The starting design is a 66-residue minibinder that lays two helices against its target, an EthD domain-containing protein from Pleosporineae. Its binding, like every structure and outcome here, is predicted by computer rather than measured.

Target sequence: MAKKFEGQRIKGDEQDPVYLVLNGKLRHIATPDIYKALFGDGEWKFSTVQQALVDNFPKGPVLDFPTPLAKGFDDPVYLIDQGKKRWIKSEDAFNRYGFAWNKITNIGAITSIIPDGEEIE

Starting binder: NNKKPSKKEIERDERIYIKLQKKLTKLEIAVAQGGSEETRKQLAIVRGLARIYAARRRRAAEQAAQ

The two are predicted to dock like this:
Amino acid sequence: MAKKFEGQRIKGDEQDPVYLVLNGKLRHIATPDIYKALFGDGEWKFSTVQQALVDNFPKGPVLDFPTPLAKGFDDPVYLIDQGKKRWIKSEDAFNRYGFAWNKITNIGAITSIIPDGEEIE
Amino acid sequence: NNKKPSKKEIERDERIYIKLQKKLTKLEIAVAQGGSEETRKQLAIVRGLARIYAARRRRAAEQAAQ
């Protein structure tokens, strides 16, 4: 797995899906609304690659949670992923994945209900 | 293609499901009584989470019936 792709958004040149490379796997960004919820309302940024690269790249679960960037009352910011909250360990990590600071939703005490997932560095 | 969950995972998911349902009920009442934009956002989030854990609960029940 090529870690140098980590955090990049990739689209194959023959198909419409856009993916985020997260933990070495392509995570399909389910809809334009999910894209905006992760990366902001600006112009879409992604690298177009040969479709064969996408077809042979390991796939993970889809990114389909409508409010994926969340925090509670304290400083930590999380990615809500497959029903778990994944702590994004630093501003550098947050920025490396291209996540949008203005898309973080404060969910207050709801953070205590959501189980922890694998952290994001 | 999902892996079969452990008994411990099923029990944890059930506790989470129960907490989510209790929170959902409280938020639905608060919104019906004129909830803020913040309350409506929280309701949407809890609904999304509740759907995830309801689906996990259904899959566990289906696997137990096999």

On the binder's first helix, I16 rests on target P115, while L20 and K23 meet target I113. The second helix sets Q42, I45, V46, L49 and I52 against a largely nonpolar patch that includes target F65, I107, I110 and I114. Binder Y53 hydrogen-bonds to the backbone of target G83 and leans on P115.

The first trial combines I16Y, L20V, I45V and L49F. Binder I16 and L20 touch target P115 and I113, while I45 and L49 flank target F65. Does this reshuffle cost us any binding? Yes, the predicted loss is large, and the binder has no reliable placement. Swapping large and small side chains may spoil the fit, but no one substitution can be blamed.

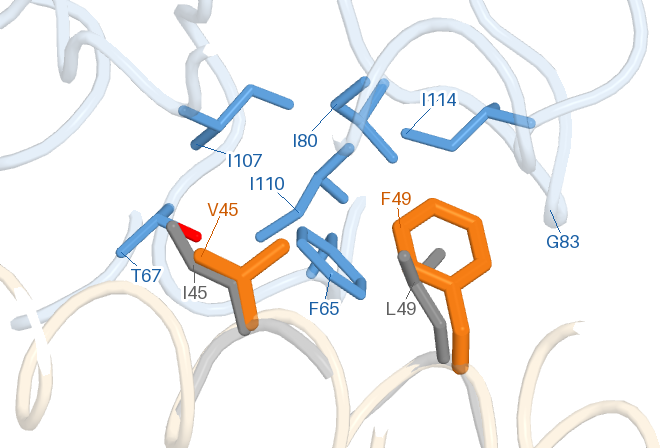
Binder L49F and I45V near target F65, I107 and I114, with old side chains gray, new ones orange and target residues blue. Each close-up shows one of several predicted models, with close polar atoms joined by dashes; only those that persist from model to model count as bonds in the text.

Do K19R and Y53K weaken the starting design, whose K19 grazes target I113 and whose Y53 bonds to target G83? Yes, it is predicted to be far weaker, with its position uncertain. Y53K is the likelier cause, since it removes both a ring and a hydrogen-bonding hydroxyl, whereas K19R keeps its charge.

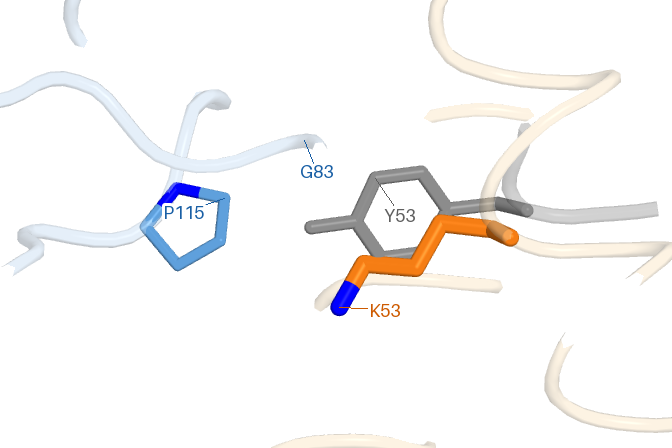
Binder Y53K with target G83 and P115.

Binder Q42 lies against target I110, and L49 against target F65 and I114. If we introduce Q42E and L49V, should we expect improvement? No, expect a steep decline, with no dependable arrangement. A new charge beside a nonpolar residue could hurt, as could a shorter side chain at 49.

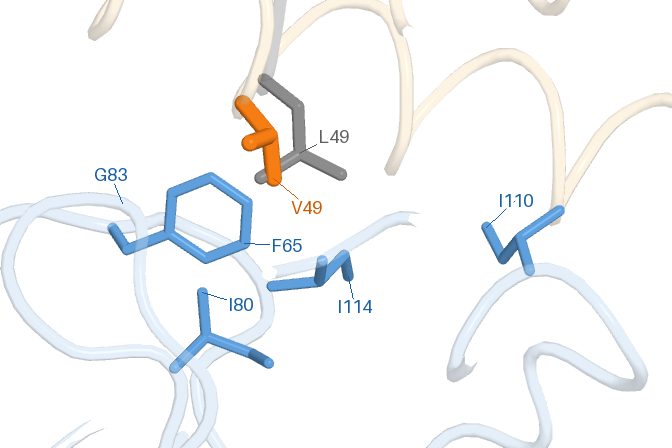
Binder L49V among target F65, I110 and I114.

Does I45R alone cost us binding, where the isoleucine meets target F65, T67 and I107? Yes, a great deal is predicted to go, and the binder finds no clear seat. This mostly greasy site probably cannot compensate a charged group for the water it must shed.

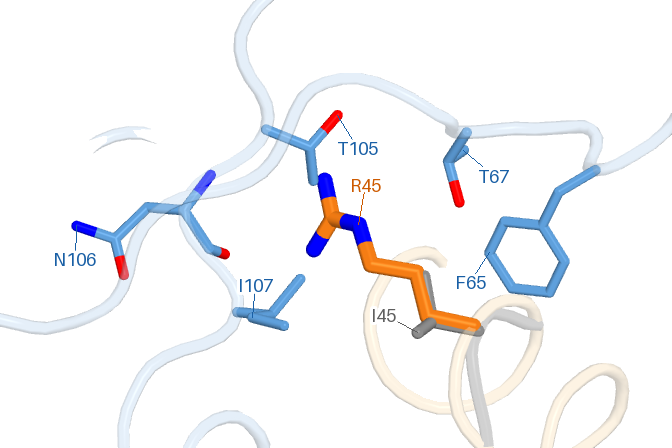
Binder I45R, laid onto the earlier design's pose, near target F65, T67 and I107.

The next trial brings I16P, K23L, I45K and G48I. Binder I16 and K23 touch target P115 and I113, I45 sits against target F65, and G48 just brushes it. Is the result a weaker binder? Yes, far weaker in the prediction, and its placement is unresolved. Proline disrupts helices and lysine again puts charge at 45, so several causes are plausible.

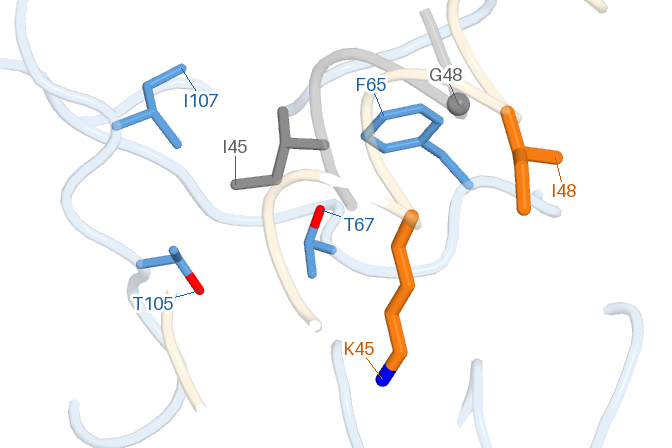
Binder I45K and G48I, laid onto the earlier design's pose, near target F65, T67 and I107.

Should we expect improvement from E37D and Q42N, when binder E37 has no lasting contact and Q42 touches target I110? Yes, improvement is expected, and both carry forward into the best design so far. N42 still touches I110 and D37 still makes no regular contact, so the contacts leave the gain unexplained.

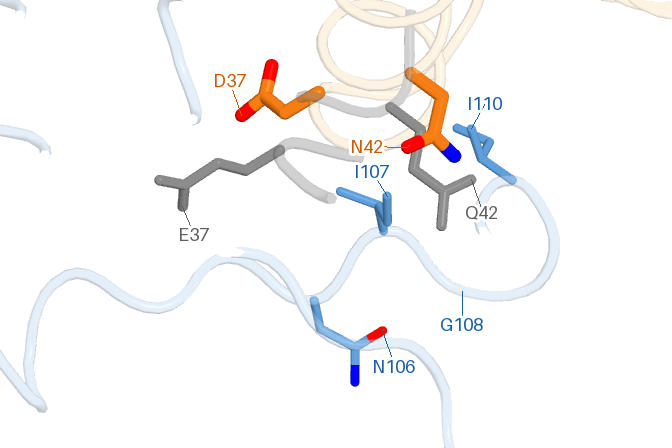
Binder Q42N and E37D with target N106, I107 and I110.

In this design, binder I45 meets target I107 and I110, and R56 skims target Q82, while I16 and Y53 keep their partners, P115 and G83. Do I16L, I45L, Y53G and R56Y cost us binding? Yes, the computed loss is heavy, leaving no trustworthy fit. Glycine at 53 is a natural suspect, as it strips away the side chain and destabilizes helices, though it is not tested alone.

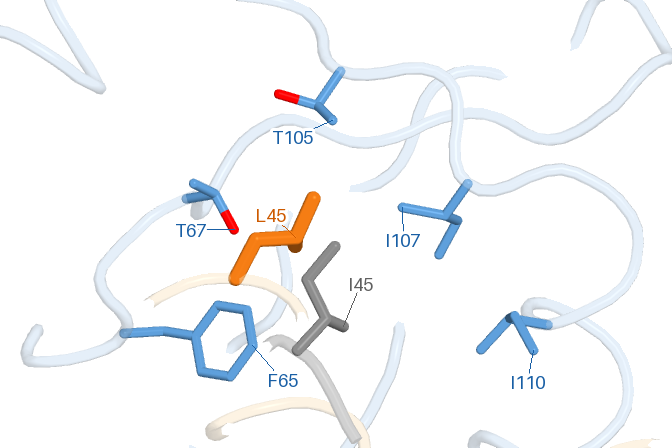
Binder I45L near target F65, I107 and I110.

Do V46F and Y53W weaken the binder, enlarging the residues that face target I110 and G83, respectively? Yes, predicted binding falls sharply, and the docking is uncertain. Either ring may crowd the interface, and tryptophan lacks tyrosine's hydroxyl.

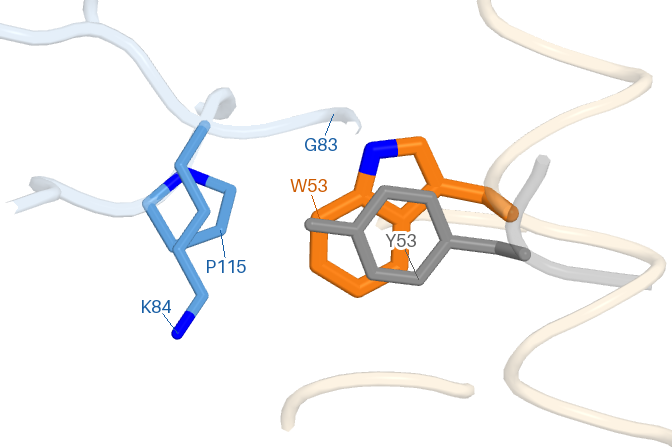
Binder Y53W with target G83, K84 and P115.

Binder K23 lies along target I113. Should we expect K23Y to improve matters? No, expect a decline, even though tyrosine reaches both I110 and I113 on the target. Touching more is evidently not enough, and the contacts offer no clear reason for the loss.

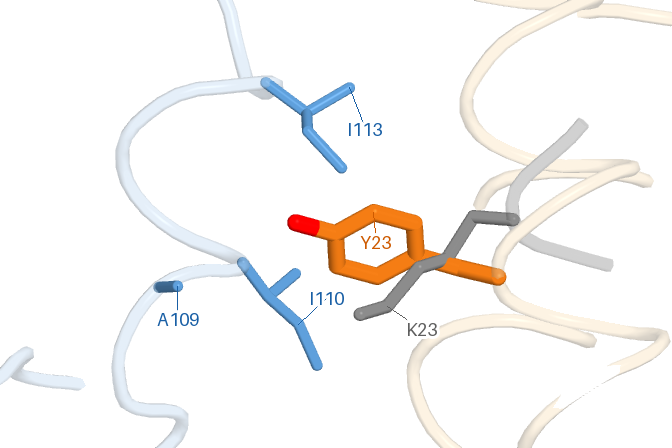
Binder K23Y near target A109, I110 and I113.

Binder K41 rests on target T105 and hydrogen-bonds to the backbone of N106, while R56 only skims target Q82. Do K41I and R56W cost us anything? Yes, a large predicted loss. W56 settles against Q82, but I41 hardly reaches T105 and its side chain cannot hydrogen-bond. The missing bond may matter, as may the removal of two positive charges.

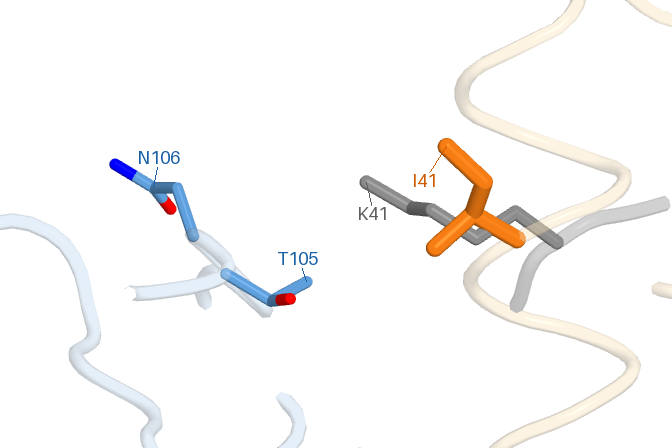
Binder K41I with target T105 and N106.

Does L49V by itself weaken the best design so far, where leucine touches target F65 and I114? Yes, it is predicted to be much weaker, with no settled binding position. Valine is shorter and less suited to a helix, so it probably leaves a gap. This substitution could also account for the earlier decline with Q42E.

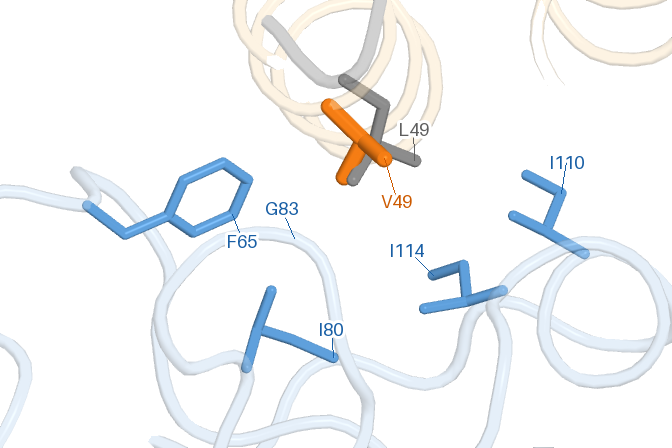
Binder L49V facing target F65, I80 and I114.

If we introduce Y53N and R56S, replacing binder residues that meet target G83, P115 and Q82, should we expect improvement? No, expect a large decline. Neither new residue keeps steady contact with the target. Both can hydrogen-bond, but they are probably too short to reach the loop.

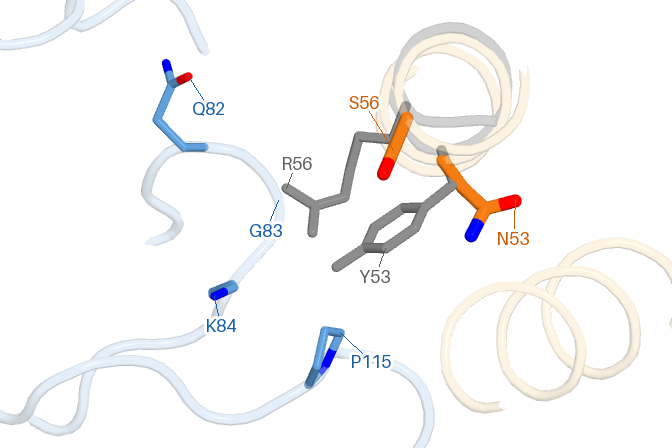
Binder Y53N and R56S near target Q82, G83 and P115.

Does I45F cost us binding, given that the isoleucine touches target I107 and I110? No, it gains predicted binding and joins the best design so far. Phenylalanine keeps both partners and also reaches target F65, T67, A70, I80 and I114. As the only substitution it earns the credit, probably by filling a nonpolar hollow that isoleucine leaves partly empty.

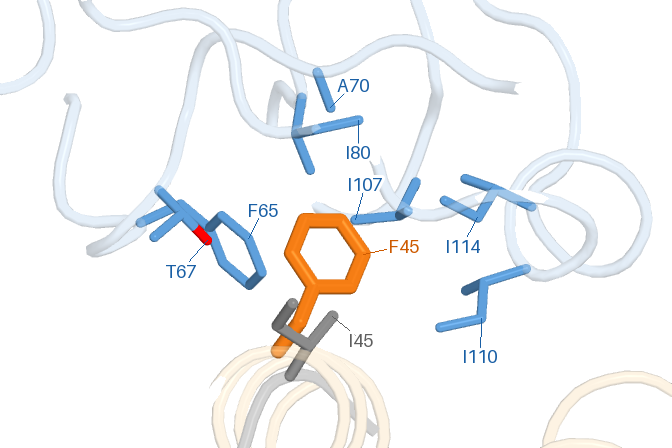
Binder I45F among target F65, T67, A70, I80, I107, I110 and I114.

Binder L20 touches target I113, and I52 touches target F65 and G83. Do L20W and I52T make a weaker binder? Yes, weaker by prediction. W20 spreads across target I110, I113 and I114, but T52 only grazes its neighbors. Binder L49 gains contact with G83 while Y53 loses P115. A smaller, more polar residue at 52 may loosen the fit, or tryptophan may nudge the helices aside.

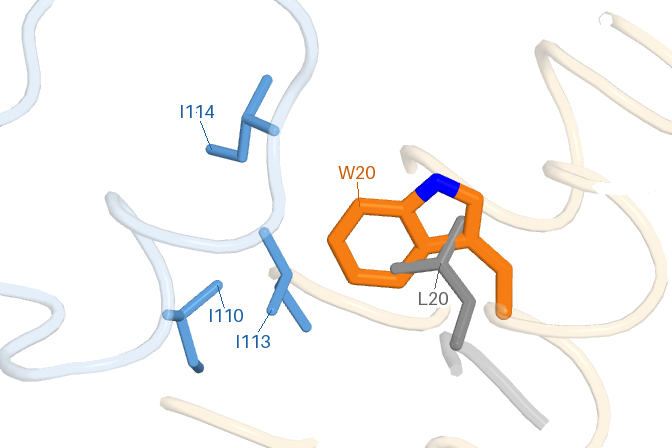
Binder L20W against target I110, I113 and I114.

Should we expect improvement from I16V, Y17F, K23H and I52V? Binder I16 meets target P115, Y17 has no steady partner, K23 meets I113, and I52 meets F65 and G83. No, expect no meaningful change, so these are not kept. V16 and H23 hold their contacts, F17 adds none, and V52 retains only F65. Binder R12 and K19 gain hold on P115 and I113, while F45 loses A70 and Y53 loses P115. Small gains and losses may cancel.

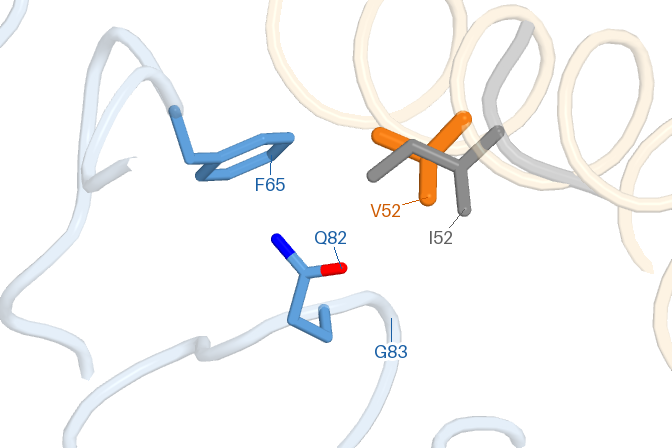
Binder I52V near target F65, Q82 and G83.

Do I16V, K19R, L24R and G48A cost us binding? Binder I16 rests on target P115, K19 and G48 just brush target I113 and F65, and L24 has no regular contact. No, predicted binding improves, and all four are kept. V16 holds P115, R19 lies against I113, and A48 meets F65 and P66, while R24 stays clear. Binder R12 gains P115, L49 gains G83, and R56 hydrogen-bonds to the backbone of Q82, though F45 loses T67. Alanine may fill a small gap and steady the helix, but the credit cannot be divided.

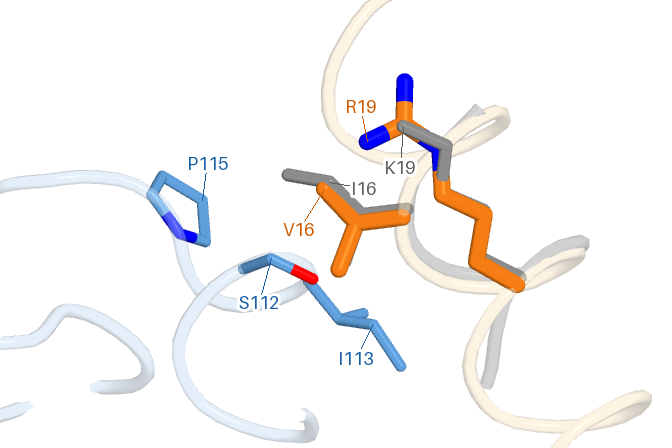
Binder I16V and K19R near target S112, I113 and P115.

The best design overall carries I16V, K19R, L24R, E37D, Q42N, I45F and G48A. It is predicted to bind far better than the start, with a confidently modelled interface.

Final binder: NNKKPSKKEIERDERVYIRLQKKRTKLEIAVAQGGSDETRKNLAFVRALARIYAARRRRAAEQAAQ

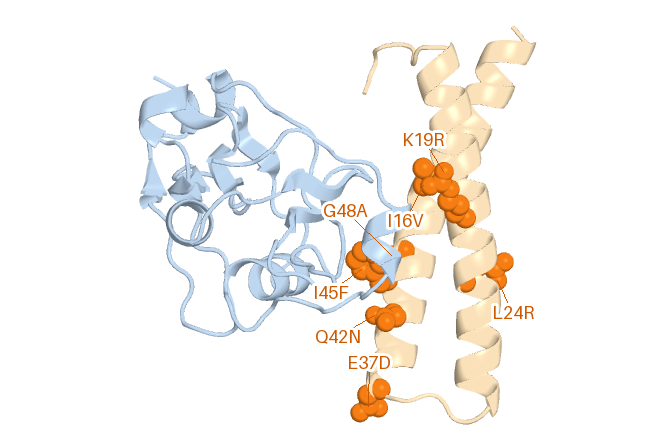
The whole final complex, with the target pale blue, the binder pale orange and side chains that differ from the start as orange spheres.

For this target, the predictions favor a close nonpolar fit around its F65, I80, I107, I110 and I114. The clearest evidence supports phenylalanine over isoleucine or arginine at binder position 45, and leucine over valine at 49. Binder V46, A48 and I52 complete this surface, with N42 beside target I110. On the first helix, V16 covers target P115, while R19, L20 and K23 cover I113. Binder Y53 and R56 hydrogen-bond to the target backbone at G83 and Q82, and every variant lacking Y53 fares far worse, though always with other substitutions present. The predictions argue against positive charge at 45, shortening 49, replacing Y53, and adding aromatic bulk at positions such as 23 merely to touch more of the target.